# Fitting a nanobody to a Caenorhabditis DUF4440 protein

This site asks a binder to handle two kinds of chemistry at once. Aromatic and aliphatic side chains, which favor burial, lie among lysines and glutamates, which need water or a polar partner. The target is a DUF4440 domain-containing protein from Caenorhabditis, and the sequence may represent just one domain of it.

Target sequence: MASYTAQPNANNFPEAEAVLKPQFLACAKAADDEQWDVLEGFYHPHGVLVHKDKEAVYGNKAITAYVAKFAEASGKSVATFSNTKYGGTGDYLIVTTDVSTKTEKMGTVNAKILQIWKKEGDRHLIYHDEFEITA

Starting nanobody: EVQLVESGGGLVQPGGSLTLSCAASGFSVSDYVMAWYRQAPGKKRELVAGIFYTGGPFYADSVKGRFTISRDNAKNSVYLQMNSLRAEDTAVYYCAAISFASGGPGSADYWGQGTLVTVSS

Here is the predicted structure of the unmutated complex.
Amino acid sequence: MASYTAQPNANNFPEAEAVLKPQFLACAKAADDEQWDVLEGFYHPHGVLVHKDKEAVYGNKAITAYVAKFAEASGKSVATFSNTKYGGTGDYLIVTTDVSTKTEKMGTVNAKILQIWKKEGDRHLIYHDEFEITA
Amino acid sequence: EVQLVESGGGLVQPGGSLTLSCAASGFSVSDYVMAWYRQAPGKKRELVAGIFYTGGPFYADSVKGRFTISRDNAKNSVYLQMNSLRAEDTAVYYCAAISFASGGPGSADYWGQGTLVTVSS
């Protein structure tokens, strides 16, 4: 019997990971670094940010303002991701992840994130960004 | 019309306790991050405590262990239990409902008018 068992990550597609992971991490870094112009560039002009079961925000500029307003309340923050899975096909790639965000003013905020990235020319932009605060 | 009405402020001796209340109308506190801020004379308004709609509280370091935030969804109210009060806790305390979406009235931050807490001998 092999001493290693390949864990089936049925929802993680290596091709999608290769395309999305660098961009997903760069986007998260831009938010952590409060580089709002850079962050805005990751969102589709017609993208939506969904605070699950609470509210939704339409458009890359409004989404960025939403994130900036939370950052103002929370202070400096650093996000750490776990259980990250990449999927999707064709023009739509998907990342799901758990995030733990350590903040100066609001303690640690835990959330589940689902993002759909839509291909636009030679790059993908966030078309749907949904989060649910878990604790 | 959205309203946040604070009550329970007053004069208290050092080491004493007070409970602040915030009654909300025009929205459900269960849909917002509810928070208490305070502003002492000559100082900037600062976060004191907050509570996520999931029930998770958070506190400024200066009040941890002394203050407790709670929420009563049935009364649409938020409370701040303040124990072991110190002179430095003297301030006007404001209740706030935090939504970070920009846009229409249902997504805007809401603030109460404040209630004064004075900690003095």
């Amino acid at each position: 019997m092999a001493s290693y068992t390949a864990q089936p990550n049925a929802n993680n597609f290596p091709e999608a990971e290769a395309v999305l992971k660098p961009q997903f991490l760069a986007c998260a870094k831009a938010a952590d670094d409060e580089q709002w112009d850079v962050l805005e560039g990751f969102y589709h002009p017609h993208g939506v940010l969904v605070h699950k079961d609470k509210e939704a925000v339409y458009g890359n500029k409004a989404i960025t303002a939403y994130v900036a307003k939370f950052a103002e309340a929370s202070g400096k923050s650093v996000a750490t991701f776990s259980n990250t899975k990449y999927g999707g096909t064709g023009d739509y790639l998907i990342v799901t992840t758990d995030v733990s965000t350590k903040t100066e003013k609001m303690g640690t905020v835990n959330a589940k994130i689902l993002q759909i990235w839509k291909k636009e020319g030679d790059r993908h932009l966030i078309y749907h960004d949904e989060f649910e605060i878990t604790a | 019309e959205v309203q946040l009405v604070e009550s329970g402020g007053g004069l208290v001796q050092p080491g004493g306790s007070l409970t602040l209340s915030c009654a909300a109308s025009g929205f459900s506190v269960s849909d917002y991050v509810m928070a208490w801020y305070r502003q002492a004379p000559g100082k900037k308004r600062e976060l004191v405590a907050g509570i996520f709609y999931t029930g998770g509280p958070f506190y400024a370091d200066s009040v941890k262990g002394r203050f407790t935030i709670s929420r009563d969804n049935a009364k649409n109210s938020v409370y701040l239990q303040m124990n072991s009060l110190r002179a430095e806790d003297t301030a006007v305390y404001y209740c706030a409902a935090i939504s970070f979406a920009s846009g229409g009235p249902g997504s805007a931050d809401y603030w109460g008018q404040g209630t004064l807490v004075t900690v003095s001998s």

All structures and outcomes here are computed, and none has been checked by experiment. Numbering runs sequentially along each chain and follows no antibody scheme. Each variant is made from the running best and compared with it.

## 1. Serine 99 to asparagine and serine 107 to proline

Swapping serine 99 to asparagine and serine 107 to proline, both in the binder's CDR3, gives a far better predicted binder. The starting design has no reliably modelled placement on the target. In the variant, Pro107 rests against target Ala73, while Asn99 only grazes target Glu55 and Lys69. Proline restricts the backbone and may help organize the loop, but the effects of the two swaps cannot be separated. Both carry forward in the running best.

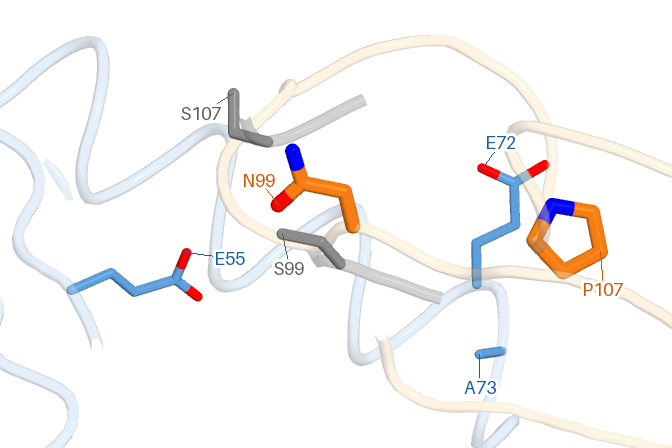
Serine 99 to asparagine and serine 107 to proline, with old side chains in gray, new ones in orange, and target Glu55, Glu72 and Ala73 in blue. Dashes in these pictures mark polar contacts in a single prediction; the text goes by what most predictions agree on, which may be fewer bonds.

## 2. Isoleucine 98 to tryptophan

Changing CDR3 isoleucine 98 to tryptophan ranks far worse. Ile98 makes only slight contact with target Lys69, yet with Trp98 the calculation finds no convincing complex. The bulky indole may disturb the base of the loop. Isoleucine stays.

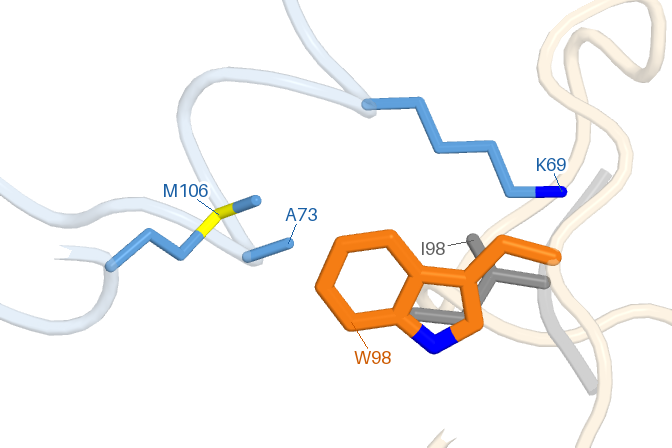
Isoleucine 98 to tryptophan, with target Lys69, Ala73 and Met106.

## 3. Aspartate 109 to tyrosine

The calculation strongly disfavors aspartate 109 to tyrosine in CDR3. Asp109 forms a salt bridge with target Lys69, whereas the neutral tyrosine merely brushes target Ala73. Elsewhere, binder Tyr53 and Thr54 gain contact with target Ile133, and the backbone of binder Ser102 gains a hydrogen bond to Lys69. These additions apparently cannot replace the charge pair, and Asp109 is kept.

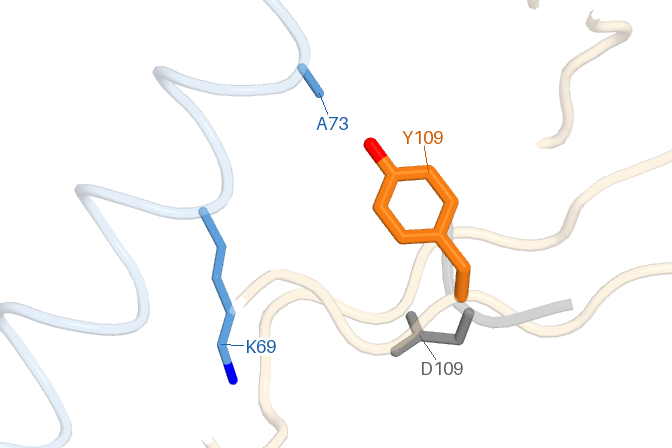
Aspartate 109 to tyrosine, with target Lys69 and Ala73.

## 4. Glycine 103 to tyrosine

Glycine 103 to tyrosine, also in CDR3, comes out far behind in the prediction. Glycine lightly touches target Ala65 and Lys69. Tyrosine lies against target Ala62 and Ala65 and hydrogen bonds to the Ala62 backbone, while binder Tyr53 gains contact with target Ile133. The added contacts do not explain the result. Perhaps the loop needs the backbone freedom of glycine, which remains in place.

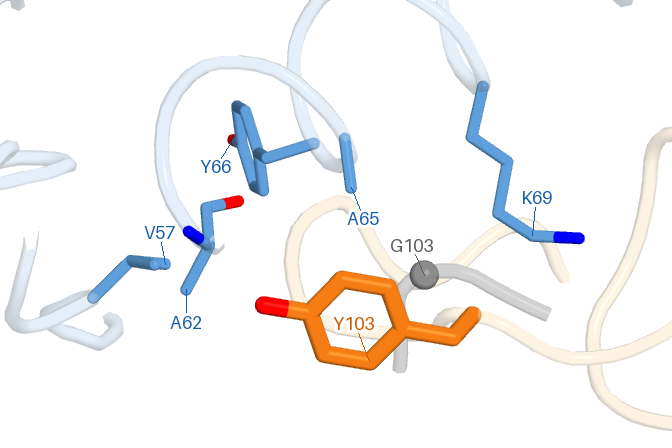
Glycine 103 to tyrosine, with target Val57, Ala62, Ala65, Tyr66 and Lys69.

## 5. Phenylalanine 58 to serine

In CDR2, phenylalanine 58 to serine gives a poorer predicted binder. Both residues contact target Met106, and serine adds a hydrogen bond to its backbone. Binder Ser102 also gains a hydrogen bond to target Lys69, while binder Tyr53 loses one to target His51. A broad aromatic ring probably covers the greasy methionine better than a small hydroxyl side chain can. The running best keeps Phe58.

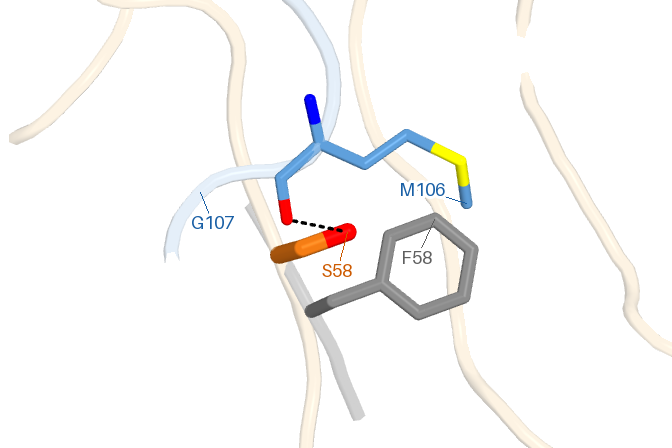
Phenylalanine 58 to serine, with target Met106 and Gly107.

## 6. Tyrosine 53 to methionine

The CDR2 swap of tyrosine 53 to methionine ranks better. Methionine keeps the packing against target His51 and Lys54 but gives up the hydrogen bond to His51. Binder Phe52 now meets target Phe70, binder Thr54 meets target Lys54, and the backbone of binder Asn99 hydrogen bonds to target Lys69. A salt bridge between binder Asp31 and target Lys54 disappears. The flexible methionine may let neighboring residues settle well enough to outweigh both polar losses. This variant becomes the running best.

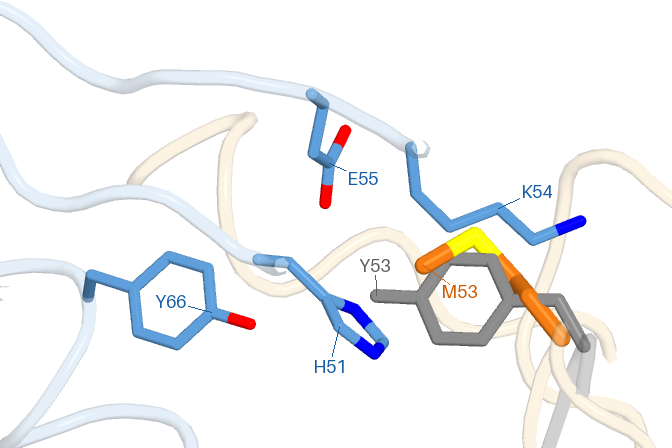
Tyrosine 53 to methionine, with target His51, Lys54, Glu55 and Tyr66.

## 7. Proline 107 to tyrosine

Proline 107 to tyrosine in CDR3 is heavily disfavored by the calculation. In the running best, proline only skims target Lys69 and Glu72, and with tyrosine no dependable binding mode emerges. Such light contacts say little about the cause, though a large ring may not fit this part of the loop. Pro107 is retained.

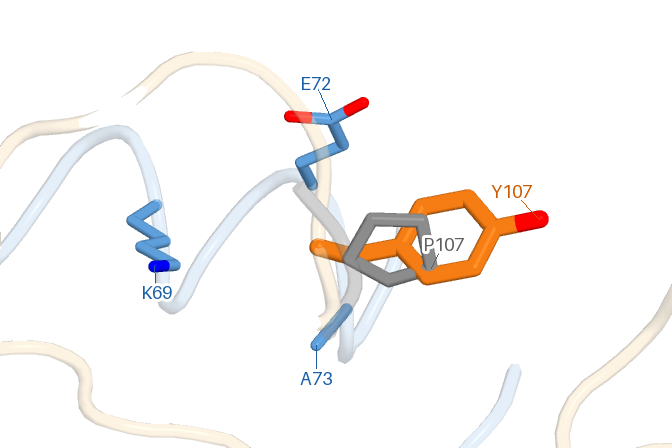
Proline 107 to tyrosine, with target Lys69, Glu72 and Ala73.

## 8. Glycine 104 to tyrosine

Swapping CDR3 glycine 104 to tyrosine puts the variant behind in the prediction. The Gly104 backbone hydrogen bonds to target Lys69. With tyrosine the nanobody docks differently, and the new residue makes only glancing contact with target Leu25 and Ala79. The original arrangement may have no room for so large a side chain. Glycine stays.

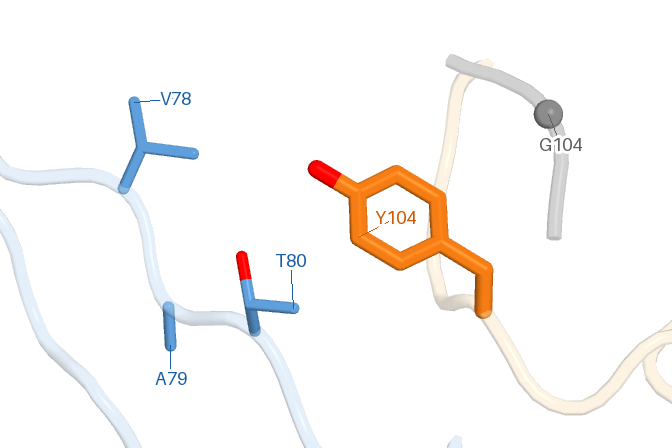
Glycine 104 to tyrosine, with the old binder laid onto the new pose and target Val78, Ala79 and Thr80 drawn.

## 9. Threonine 54 to asparagine

The calculation favors threonine 54 to asparagine in CDR2. Threonine leans on target Lys54, whereas asparagine hydrogen bonds to the backbone of target Ile133. Its amide extends farther than the threonine hydroxyl, which plausibly brings that backbone within reach. Asn54 joins the running best.

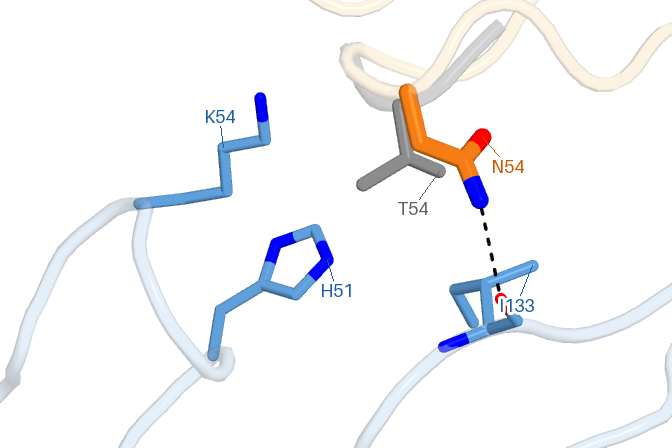
Threonine 54 to asparagine, with target His51, Lys54 and Ile133.

## 10. Serine 102 to tryptophan

Serine 102 to tryptophan in CDR3 makes a far poorer predicted binder. Serine hydrogen bonds to target Lys69, while the tryptophan variant cannot be placed with confidence. The indole is probably too large for a loop lying this close to the target helix. The swap is dropped.

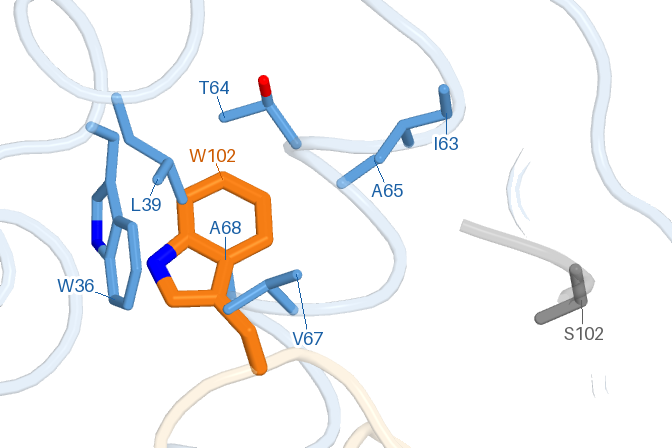
Serine 102 to tryptophan, with the variant laid onto the earlier pose and target residues including Trp36, Leu39, Thr64 and Ala68.

## 11. Alanine 101 to valine

Next door in CDR3, alanine 101 to valine ranks far worse. The alanine methyl sits against target Tyr66, and valine leaves the predicted docking uncertain. Both side chains are hydrophobic, which suggests a snug space that cannot take a branched residue. Ala101 remains.

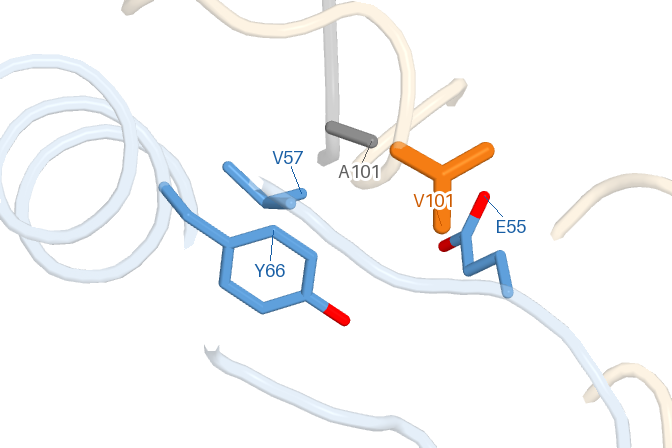
Alanine 101 to valine, with the variant laid onto the earlier pose and target Glu55, Val57 and Tyr66 drawn.

## 12. Phenylalanine 100 to arginine

Changing CDR3 phenylalanine 100 to arginine leaves the variant far behind in the prediction. Phe100 nestles among target Tyr66, Lys69, Phe70 and Ala73. With arginine the binder adopts another pose, where the new residue scarcely reaches target Leu25 and Lys29. A mostly nonpolar patch bordered by a lysine is likely a poor home for a positive charge. Phenylalanine is kept.

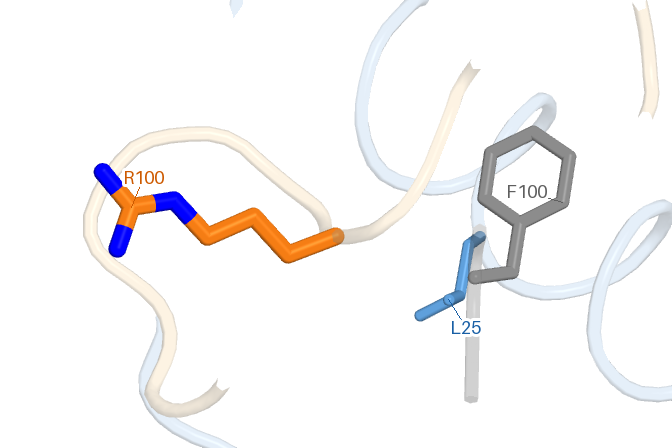
Phenylalanine 100 to arginine, with the old binder laid onto the new pose and target Leu25 drawn.

## 13. Glycine 56 to valine

Glycine 56 to valine in CDR2 comes out ahead in the prediction. Glycine has no consistent contact with the target, whereas valine fits against target Ile133 and Thr134. Its methyl groups probably cover nonpolar surface that glycine leaves open. Val56 carries forward in the running best.

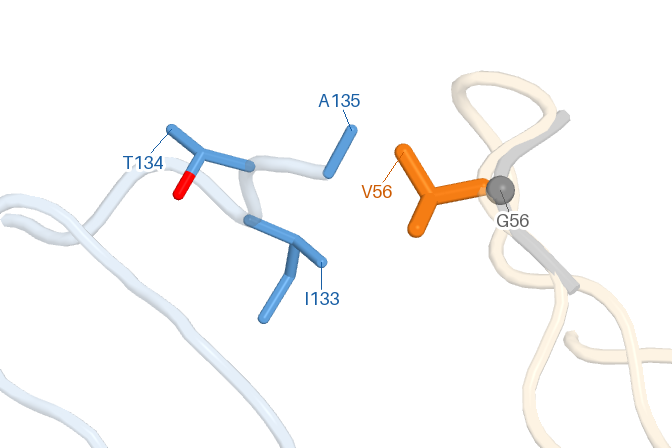
Glycine 56 to valine, with target Ile133, Thr134 and Ala135.

## 14. Serine 102 to asparagine

Serine 102 to asparagine in CDR3 ranks about level with the running best. The hydrogen bond to target Lys69 gives way to a faint contact, so that bond seems dispensable. This supports bulk as the problem with tryptophan at the same position. Ser102 stays.

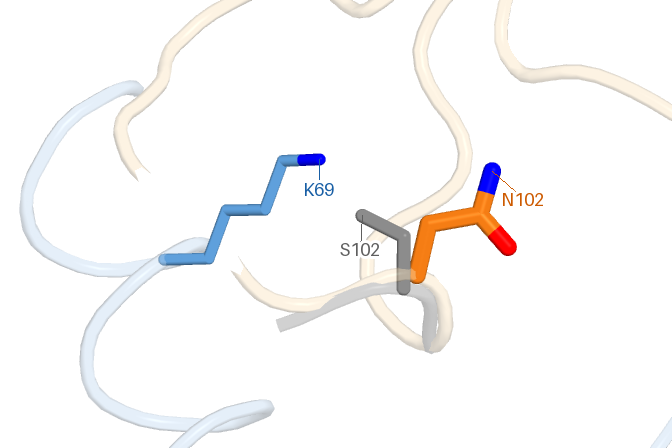
Serine 102 to asparagine, with target Lys69.

## 15. Proline 107 to glutamate

Swapping CDR3 proline 107 to glutamate leaves the ranking essentially unchanged. In place of proline's slight contacts with target Lys69 and Glu72, glutamate lies against target Glu72 and Ala73 and forms a salt bridge with target Lys105. Lys69 gains a hydrogen bond to the backbone of binder Gly106 but loses those to binder Asn99 and Ser102. Gains and losses may cancel, and the running best keeps proline.

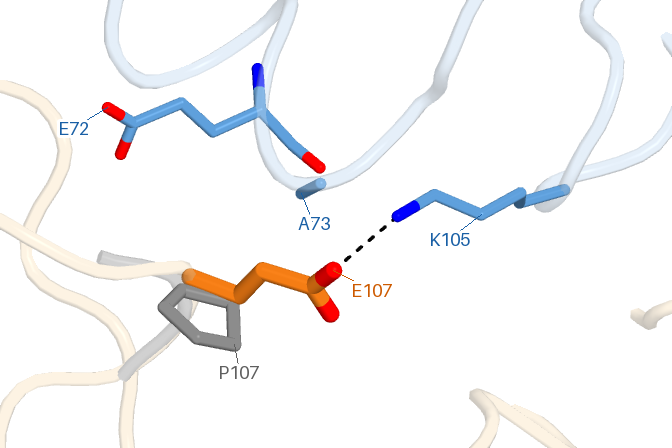
Proline 107 to glutamate, with target Glu72, Ala73 and Lys105.

## The resulting design and what the target favors

The best design overall carries Met53, Asn54, Val56, Asn99 and Pro107. It ranks far better than the start and has a confidently predicted interface.

Final sequence: EVQLVESGGGLVQPGGSLTLSCAASGFSVSDYVMAWYRQAPGKKRELVAGIFMNGVPFYADSVKGRFTISRDNAKNSVYLQMNSLRAEDTAVYYCAAINFASGGPGPADYWGQGTLVTVSS

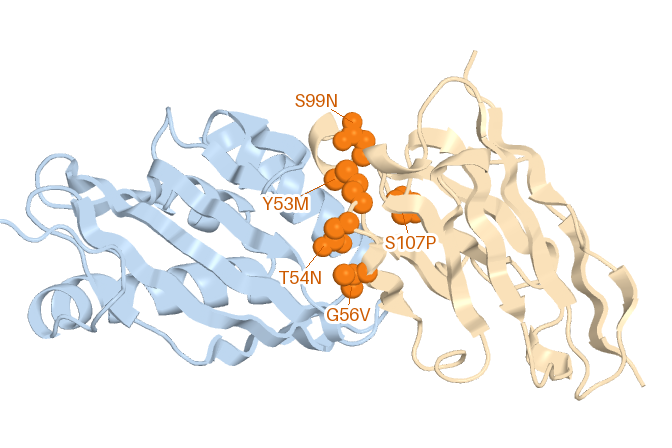
The whole final complex, with the target in pale blue, the binder in pale orange, and side chains that differ from the start as orange spheres.

Against the target helix, the predictions favor a closely fitted CDR3. It has an aromatic Phe100 beside target Tyr66 and Phe70, a small Ala101, and an acidic Asp109 paired with target Lys69. That lysine also hydrogen bonds to binder Ser102 and the backbones of Asn99 and Gly104, while the binder's Gly106 backbone bonds to target Glu72.

On the neighboring strands and loops, the predictions favor a largely hydrophobic CDR2. Flexible Met53 suits target His51, Lys54 and Glu55, Val56 suits target Ile133 and Thr134, and polar Asn54 reaches the Ile133 backbone. Binder Phe52, Phe58 and framework Leu47 gather around target Met106, and binder Tyr59 pairs backbone to backbone with target Gly107.

The calculation disfavors large aromatics at binder positions 98, 102, 103, 104, 107 and 109, as well as valine at 101, arginine at 100 and serine at 58. It tolerates asparagine at 102 and glutamate at 107, though neither brings a clear predicted gain.